Designing a minibinder against a DUF1330 domain-containing protein

The starting design was a 92-residue minibinder that laid a beta sheet against a helical face of its target, a DUF1330 domain-containing protein from Pseudomonadota.

Target sequence: MLTKAYIIGNNTIIKKKEYAEYAAKVPQTLKKYNGRFLARGGDTVTLDGEPTGNRNVIIEFPSFEMAKAWYFSKEYQEVVHKRLHNADGYLLIAEGINDGE

Starting design: MLFEEELDGYEVIAAVYGYFKRRRREYYLELVIVPDEKNKEVDMFEATLPIDTDDEEKAEKIGKKLFEEAIEFVKKNGLDPKKLREFLKKLL

A model of the two together, with the target as the first chain:
């Protein structure tokens, strides 16, 4: 069984309508790669530190390779500019843990 | 298929899409509601709603109906993400 991987995103939306066009298209891009949202812009409470963004996203993938394949897919890359130009923040891939570790 | 409607205080965007999984076409409604400048402190709403059919024409009709129901909910109640999710899940 492969170790799962997670997209972790923290962004502040700058231009909401343009970002929403991106957001509306992302779930379709995830299907081929078996990505699923675990968190998507829900309420956030800062417990310590100074996060730069207030929108948090977590997307689970079956593996690190699937998360990378999704990000670099033609489908996602066609829309990613709408996030990059209309929000400040980041996405990263975090490796999950596995039993028998 | 994309639907778009501007309300007083919000923009509602929805897409019906399908993909082939295992041996069957599955359909979904992606719903995004964006507050405008009058409601700029309100967060954007996003939901992915499964549509229980494998027929494209039927999925688009169901998706449009859900889109219209979400619009009426927001007109009556404003954008309350928890209540809207509960409302939409009961329709499914």
């Amino acid at each position: 069984m492969l170790t799962k991987a997670y997209i972790i995103g923290n962004n502040t939306i700058i231009k909401k309508k343009e970002y929403a066009e991106y957001a509306a298209k992302v779930p379709q891009t995830l299907k081929k790669y078996n990505g699923r949202f675990l968190a998507r812009g829900g309420d956030t409470v800062t417990l310590d530190g100074e996060p730069t963004g207030n929108r948090n996203v977590i997307i689970e993938f079956p593996s690190f390779e699937m998360a990378k394949a999704w990000y670099f897919s033609k489908e996602y890359q066609e829309v990613v500019h709408k996030r990059l130009h209309n929000a400040d923040g980041y996405l990263l891939i975090a490796e999950g843990i596995n039993d028998g570790e | 298929m994309l639907f778009e409607e501007e309300l007083d205080g919000y923009e509602v965007i929805a897409a019906v899409y399908g993909y082939f999984k295992r041996r069957r076409r599955e359909y979904y409604l992606e719903l995004v509601i964006v507050p405008d400048e009058k409601n700029k402190e309100v967060d954007m709403f996003e939901a992915t709603l499964p549509i229980d059919t494998d027929d494209e024409e039927k999925a688009e009709k169901i998706g449009k109906k859900l889109f219209e129901e979400a619009i009426e909910f927001v007109k009556k109640n404003g954008l309350d993400p928890k209540k809207l999710r509960e409302f939409l899940k009961k329709l499914l």

All structures and binding effects described here were computed, and none was measured in a laboratory.

The binder's Ile13, Val32 and Val34 covered the target's Ala20, with Val32 also reaching Ala24. Further along, the binder's Tyr17 rested on the target's Pro27 and Gln28, and its Tyr19 and Tyr28 on Lys31. Salt bridges linked the binder's Glu11 to the target's Lys17, Glu30 to Arg40, and Glu46 to both Arg40 and Arg55.

A script chose the substitutions, all in the binder. Each mutant was built on and compared with the best design so far, called the incumbent.

1. V32G+E46D ranked lower than the start, which remained the incumbent. The binder's Val32, on strand 3, had covered the target's Ala20 and Ala24, while Glu46, on strand 4, had paired with its arginines. Glycine removes a side chain and aspartate shortens one, so either could have mattered, but the mutant had no reliable pose to inspect.

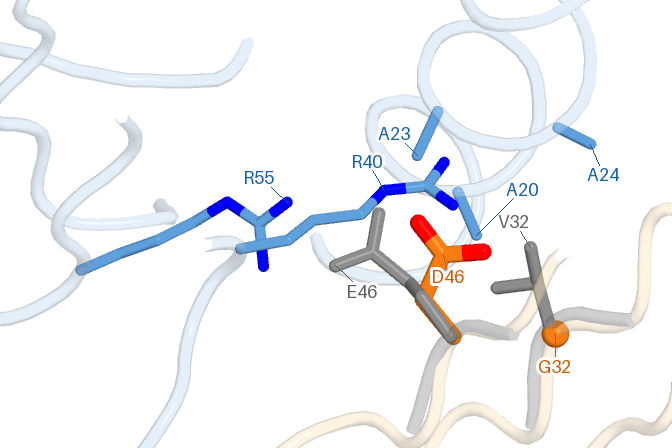
V32G+E46D overlaid on the earlier pose, with old side chains gray, new ones orange, and target residues, including Ala20, Ala24, Arg40 and Arg55, blue. Throughout, dashed lines are the polar contacts of just the one model drawn; the text counts only contacts that most of the models share.

2. The predicted effect of G18N+E30Q was negative. The binder's Gly18, on strand 2, had made no consistent contact, whereas Glu30, on strand 3, had touched the target's Ala24 and Pro27 and paired with Arg40. Glutamine lacks the charge for that pairing, though with the pose uncertain, the asparagine could equally have been responsible.

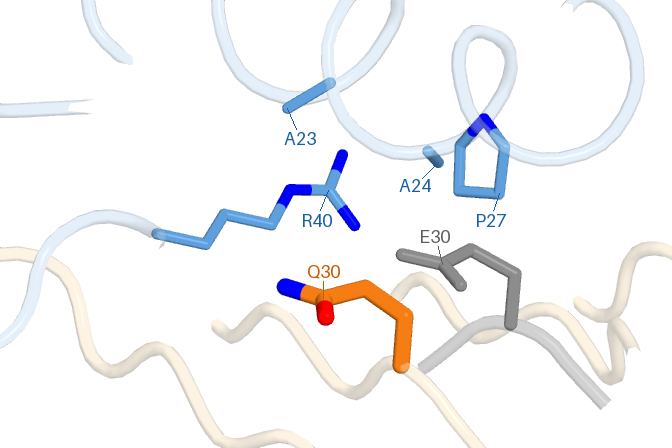
E30Q beside the target's Ala23, Ala24, Pro27 and Arg40.

3. With D36S+K40V, predicted affinity was higher, and this mutant became the incumbent. Both positions lay in a binder loop. Lys40 had made a backbone hydrogen bond to the target's Lys16, and neither new residue held a steady contact, so the contacts did not explain the gain. Removing a positive charge near a lysine-rich stretch of the target may have helped.

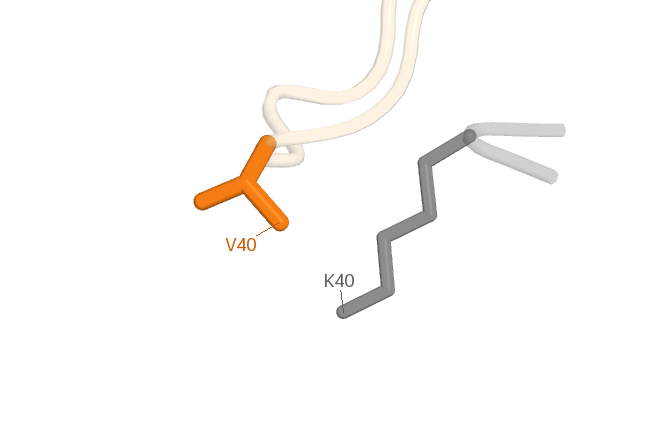
K40V, with the old binder overlaid on the new pose and no target residue close enough to draw.

4. P35L+E46R ranked far lower. The binder's Pro35, on strand 3, had only grazed the target's Lys16, but Glu46 had paired with Arg40 and Arg55. An arginine there would face two like charges, and losing proline could loosen the backbone. Both explanations were inferences, since no dependable pose emerged.

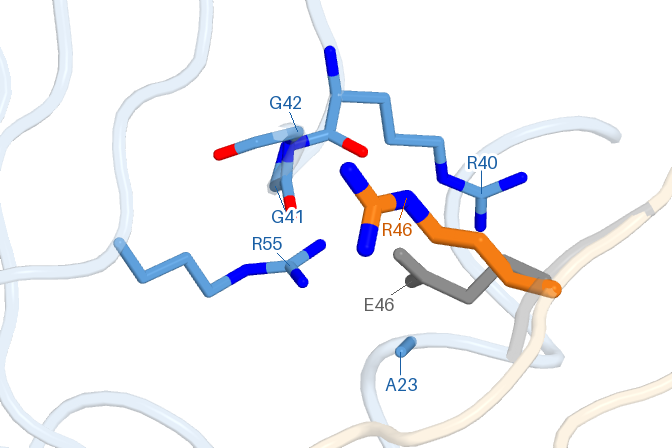
E46R overlaid on the earlier pose, near the target's Arg40 and Arg55.

5. I13R+P35K was expected to be a much weaker binder. The binder's Ile13, on strand 2, had lain against the target's Ala20 and Glu21, and Pro35 beside Lys16. The mutant could not be placed with confidence. Arginine may have suited the alanine surface poorly, and the new lysine may have been repelled by the target's Lys16.

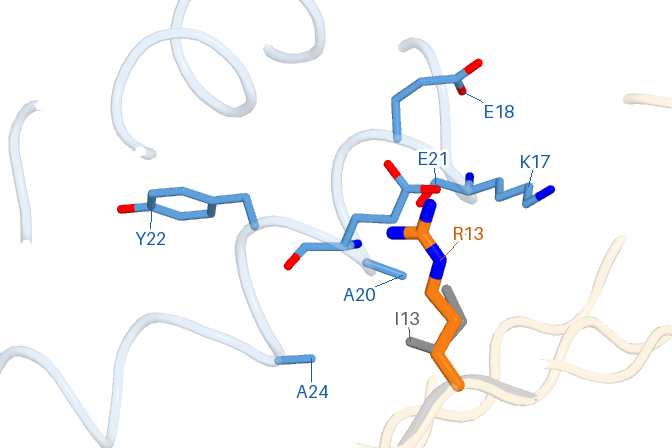
I13R overlaid on the earlier pose, near the target's Lys17, Ala20, Glu21 and Ala24.

6. E11Y+K38D made the modelled interaction much stronger and was carried forward. On binder strand 2, Tyr11 kept the contact with the target's Lys17 and added Ala20. In the loop, where Lys38 had found no steady partner, Asp38 lay against the target's Lys15 and hydrogen-bonded with Lys16, backbone included. The binder's Glu6 also paired with the target's Lys17, and Ile13 reached Ala24. Wider nonpolar coverage and a better charge match were both plausible contributors.

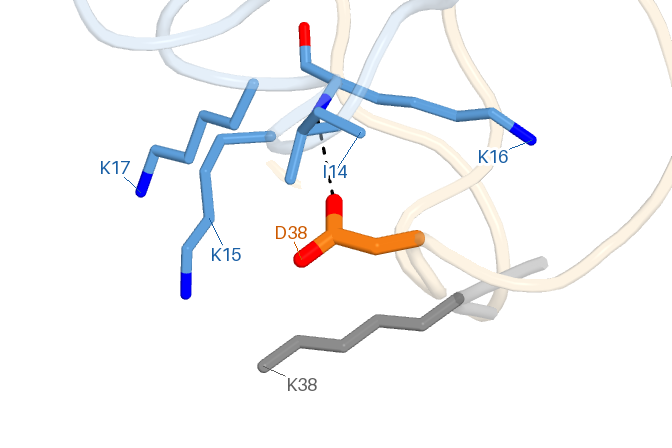
K38D beside the target's Ile14, Lys15, Lys16 and Lys17.

7. For P35D+E46Y, predicted affinity was far lower. The binder's Tyr46 still touched the target's Arg40 and hydrogen-bonded to Arg55, but a neutral ring could not replace the salt bridges. Asp35 only brushed the target's Lys16, on which proline had rested. The binder's Asp38 also lost its contact with the target's Lys15, and Val34 left Ala20, suggesting that the disturbance had spread.

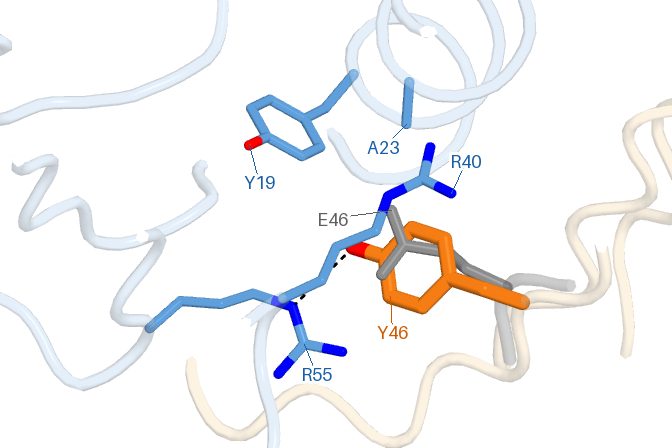
E46Y among the target's Tyr19, Ala23, Arg40 and Arg55.

8. I13A+Y19L+V32T+D38E had a strongly negative predicted effect. The binder's Ile13 and Val32 had covered the target's helix around Ala20 and Ala24, Tyr19 had hydrogen-bonded to the backbone of Lys31, and Asp38 had held Lys16. The substitutions shrank or added polarity to the nonpolar patch, removed a hydroxyl and lengthened the loop's acid. No trustworthy pose resulted, and no single cause could be assigned.

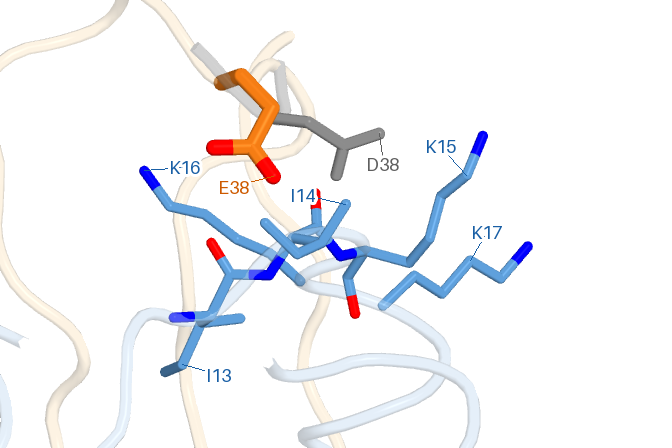
D38E overlaid on the earlier pose, near the target's Lys15, Lys16 and Lys17.

9. A15V+Y17F+Y19D+T48E ranked higher and replaced the incumbent. On binder strand 2, Val15 settled on the target's Ala24, which alanine had hardly reached, and Phe17 preserved tyrosine's contacts with Pro27, Gln28 and Lys31. Asp19 gave up a backbone hydrogen bond but stayed against the target's Lys31. On strand 4, Glu48 formed a salt bridge with that lysine, where threonine had only skimmed Pro27 and Arg40. The binder's Lys21 also gained a hydrogen bond to the target's Asn34. Fuller packing and added negative charge may have shared the credit.

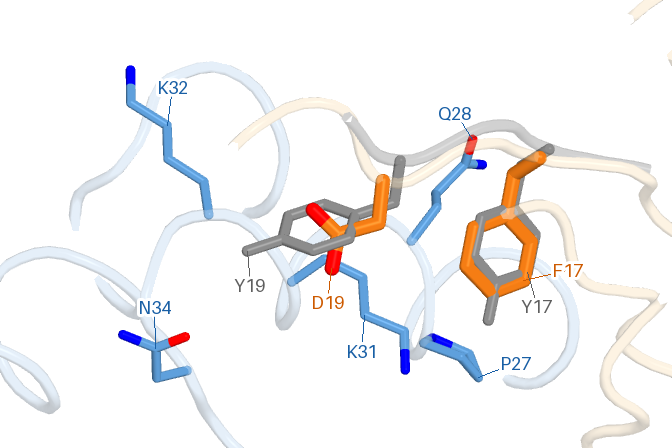
Y17F and Y19D near the target's Pro27, Gln28, Lys31, Lys32 and Asn34.

10. The modelled interaction got weaker with I13A+Y28T+E30S+E46D. The binder's Ala13 scarcely reached the target's Ala20 and Ala24, and Thr28, on strand 3, lost tyrosine's contact with Lys31, as did the unchanged Asp19. Ser30 traded the salt bridge with the target's Arg40 for a hydrogen bond to the backbone of Ala24, while Asp46 kept both arginine partners. Thinner packing at binder positions 13 and 28 was a likely cost, despite some new contacts elsewhere.

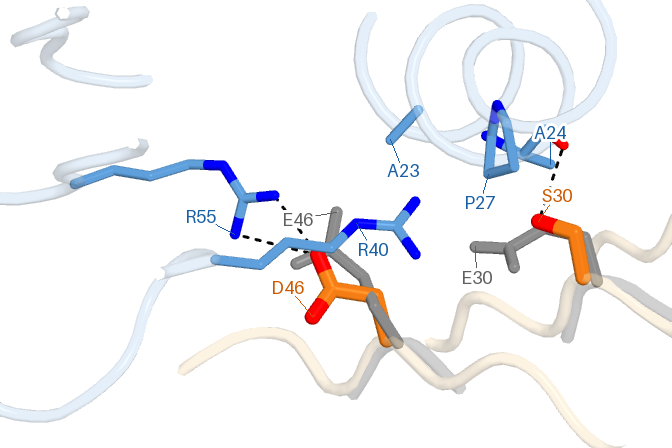
E30S and E46D near the target's Ala24, Pro27, Arg40 and Arg55.

11. E30S+E37D was expected to be a stronger binder and became the incumbent. The binder's Ser30 again hydrogen-bonded to the backbone of the target's Ala24 and stayed against Pro27. Loop position 37 only grazed the target's Lys16, before and after. Serine made the more visible change, although its effect was not isolated. Evidently, a salt bridge at binder position 30 was dispensable in this setting.

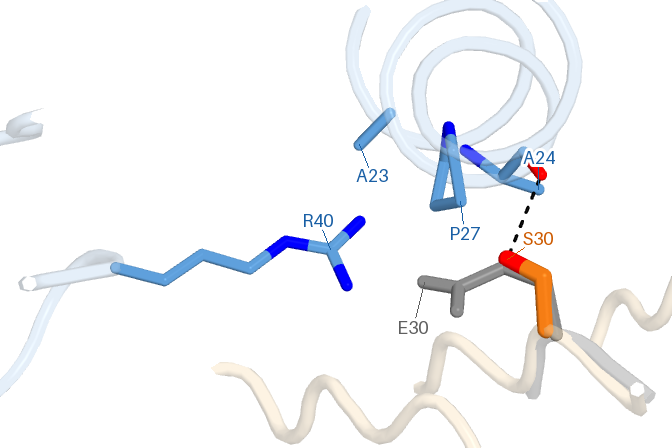
E30S beside the target's Ala23, Ala24, Pro27 and Arg40.

12. I13W+D38E ranked far lower. The binder's bulky Trp13 retained the target's Ala20 and Glu21 but exchanged Ala24 for Lys17, and the neighbouring Tyr11 lost Ala20. Glu38 kept none of aspartate's contacts with the target's Lys15 and Lys16. Its charge was unchanged, which suggested that side-chain length mattered in this loop, though crowding by tryptophan could also have contributed.

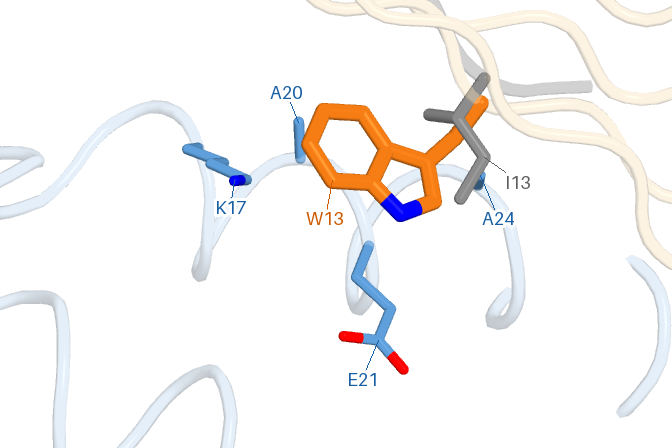
I13W against the target's Lys17, Ala20, Glu21 and Ala24.

13. Predicted affinity was much lower for P35Q+M44R. The binder's Pro35 had rested on the target's Lys16, and Met44, in a loop, on Tyr19. Without a credible pose, the cause stayed open. The new arginine would have brought positive charge near the target's Arg40 and Arg55, while glutamine would have lacked proline's rigidity.

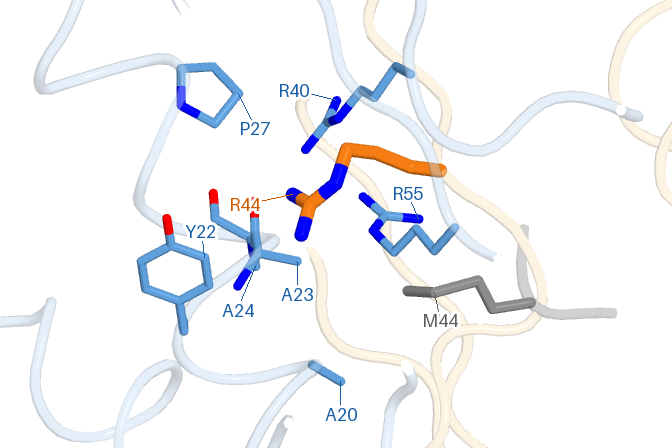
M44R overlaid on the earlier pose, near the target's Ala20, Ala23, Arg40 and Arg55.

14. With V32F+P35E, the modelled interaction got much weaker. The binder's Phe32 kept the target's Ala20 and Ala23 but left Ala24 for Tyr19, while Met44 moved from the target's Tyr19 to its Ile13. The ring may have been too large for valine's space. Glu35 made only glancing contact with the target's Lys16, despite their opposite charges.

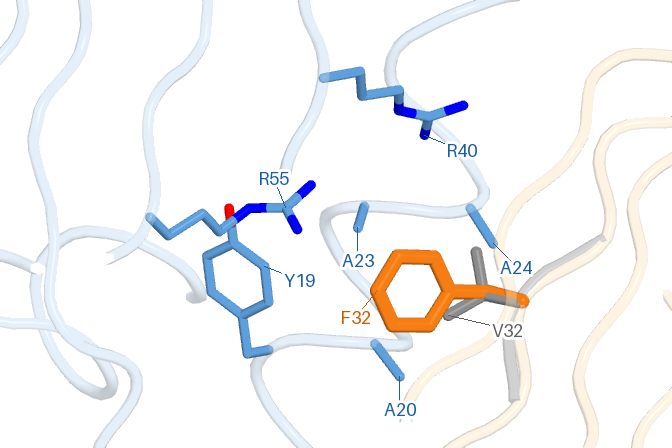
V32F among the target's Tyr19, Ala20, Ala23 and Ala24.

15. The predicted effect of L2M+F17N+N39S+A47N was strongly negative. Binder positions 2, 39 and 47 had little contact before or after. Asn17, however, kept only the target's Gln28, losing Pro27 and Lys31. The binder's Ser30 lost its hydrogen bond and Glu48 its salt bridge, and new hydrogen bonds to the target's Gln28 apparently did not compensate. Removing the aromatic ring was the likeliest cause.

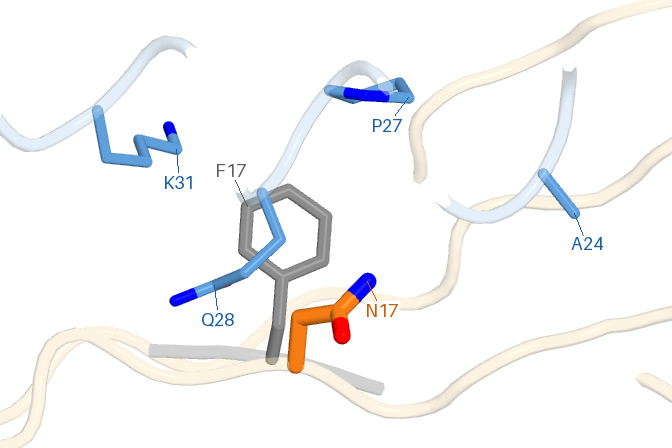
F17N near the target's Ala24, Pro27, Gln28 and Lys31.

16. P35S+E46H was expected to bind far more weakly. The binder's His46 touched the target's Pro27 instead of pairing with Arg40 and Arg55, as might be expected of a mostly neutral side chain. Ser35 barely reached the target's Lys16, and Asp38 lost its hold on Lys15 and Lys16. As in mutant 7, both the arginine site and the loop were disrupted.

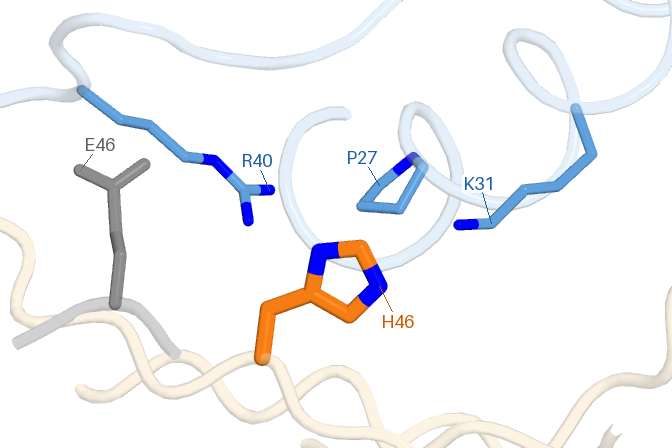
E46H near the target's Pro27, Lys31 and Arg40, with the old binder overlaid on the new pose.

17. S30V+V32Y ranked much lower. The binder's Val30 touched the target's Ala24 and Pro27 but had no hydroxyl to hydrogen-bond with. Tyr32 met the same alanines as valine had, yet the binder's Tyr11 lost the target's Ala20, and Glu46 no longer packed against Arg40. As in mutant 14, a large ring may have displaced the surrounding contacts.

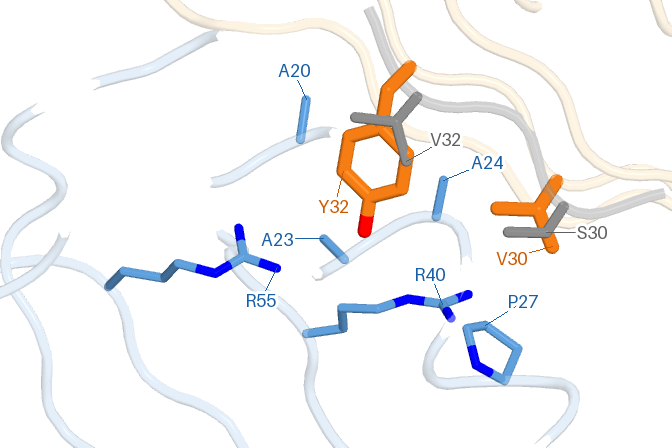
S30V and V32Y near the target's Ala20, Ala23, Ala24, Pro27 and Arg40.

18. I13A+D19S gave a lower predicted affinity. The binder's Ala13 again hardly touched the target's Ala20 and Ala24. Ser19 stayed against the target's Lys31 but without a complementary charge, and the binder's Lys21 lost contacts with Lys31 and Lys32. Either the missing bulk or the missing charge could have accounted for the decline.

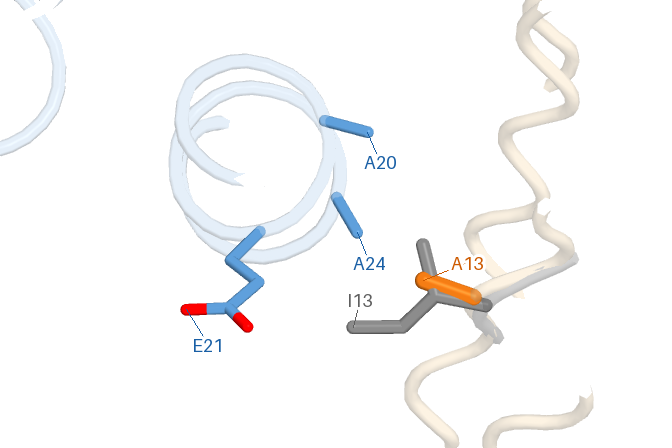
I13A facing the target's Ala20, Glu21 and Ala24.

The best design overall was mutant 11, carrying E11Y+A15V+Y17F+Y19D+E30S+D36S+E37D+K38D+K40V+T48E. It ranked far higher than the start, and its interface was predicted with confidence.

Final design: MLFEEELDGYYVIAVVFGDFKRRRREYYLSLVIVPSDDNVEVDMFEAELPIDTDDEEKAEKIGKKLFEEAIEFVKKNGLDPKKLREFLKKLL

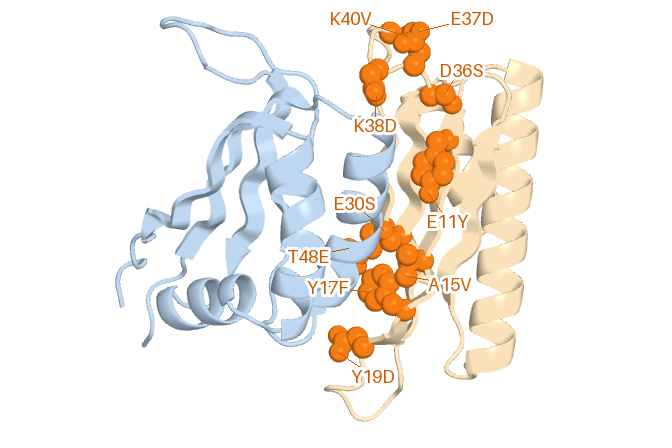
The final complex, with the target pale blue, the binder pale orange, and side chains that differ from the start as orange spheres.

Because substitutions always came in groups, the lessons for single positions were inferences. Over the target's Ala20, Ala23 and Ala24, the predictions favored medium-sized nonpolar side chains: the binder's Ile13, Val15, Val32 and Val34. Aromatic rings suited the flanks, with the binder's Tyr11 on the target's Lys17 and Ala20, Phe17 on Pro27, and Tyr28 on Lys31. A small hydroxyl at binder position 30 could reach the target's backbone.

Around that centre, the predictions favored acids facing the target's positive charges: the binder's Asp38 at Lys15 and Lys16, Glu46 at Arg40 and Arg55, and Asp19 and Glu48 at Lys31. They also favored keeping the binder's Pro35 and Met44, although proline was only ever replaced alongside another interface residue.

The changes that accompanied lower predicted affinity, and so seemed best avoided, were shrinking or enlarging binder positions 13 and 32, removing the ring at 17, lengthening the acid at 38, losing the negative charge at 46, and placing positive charge near the target's lysines and arginines.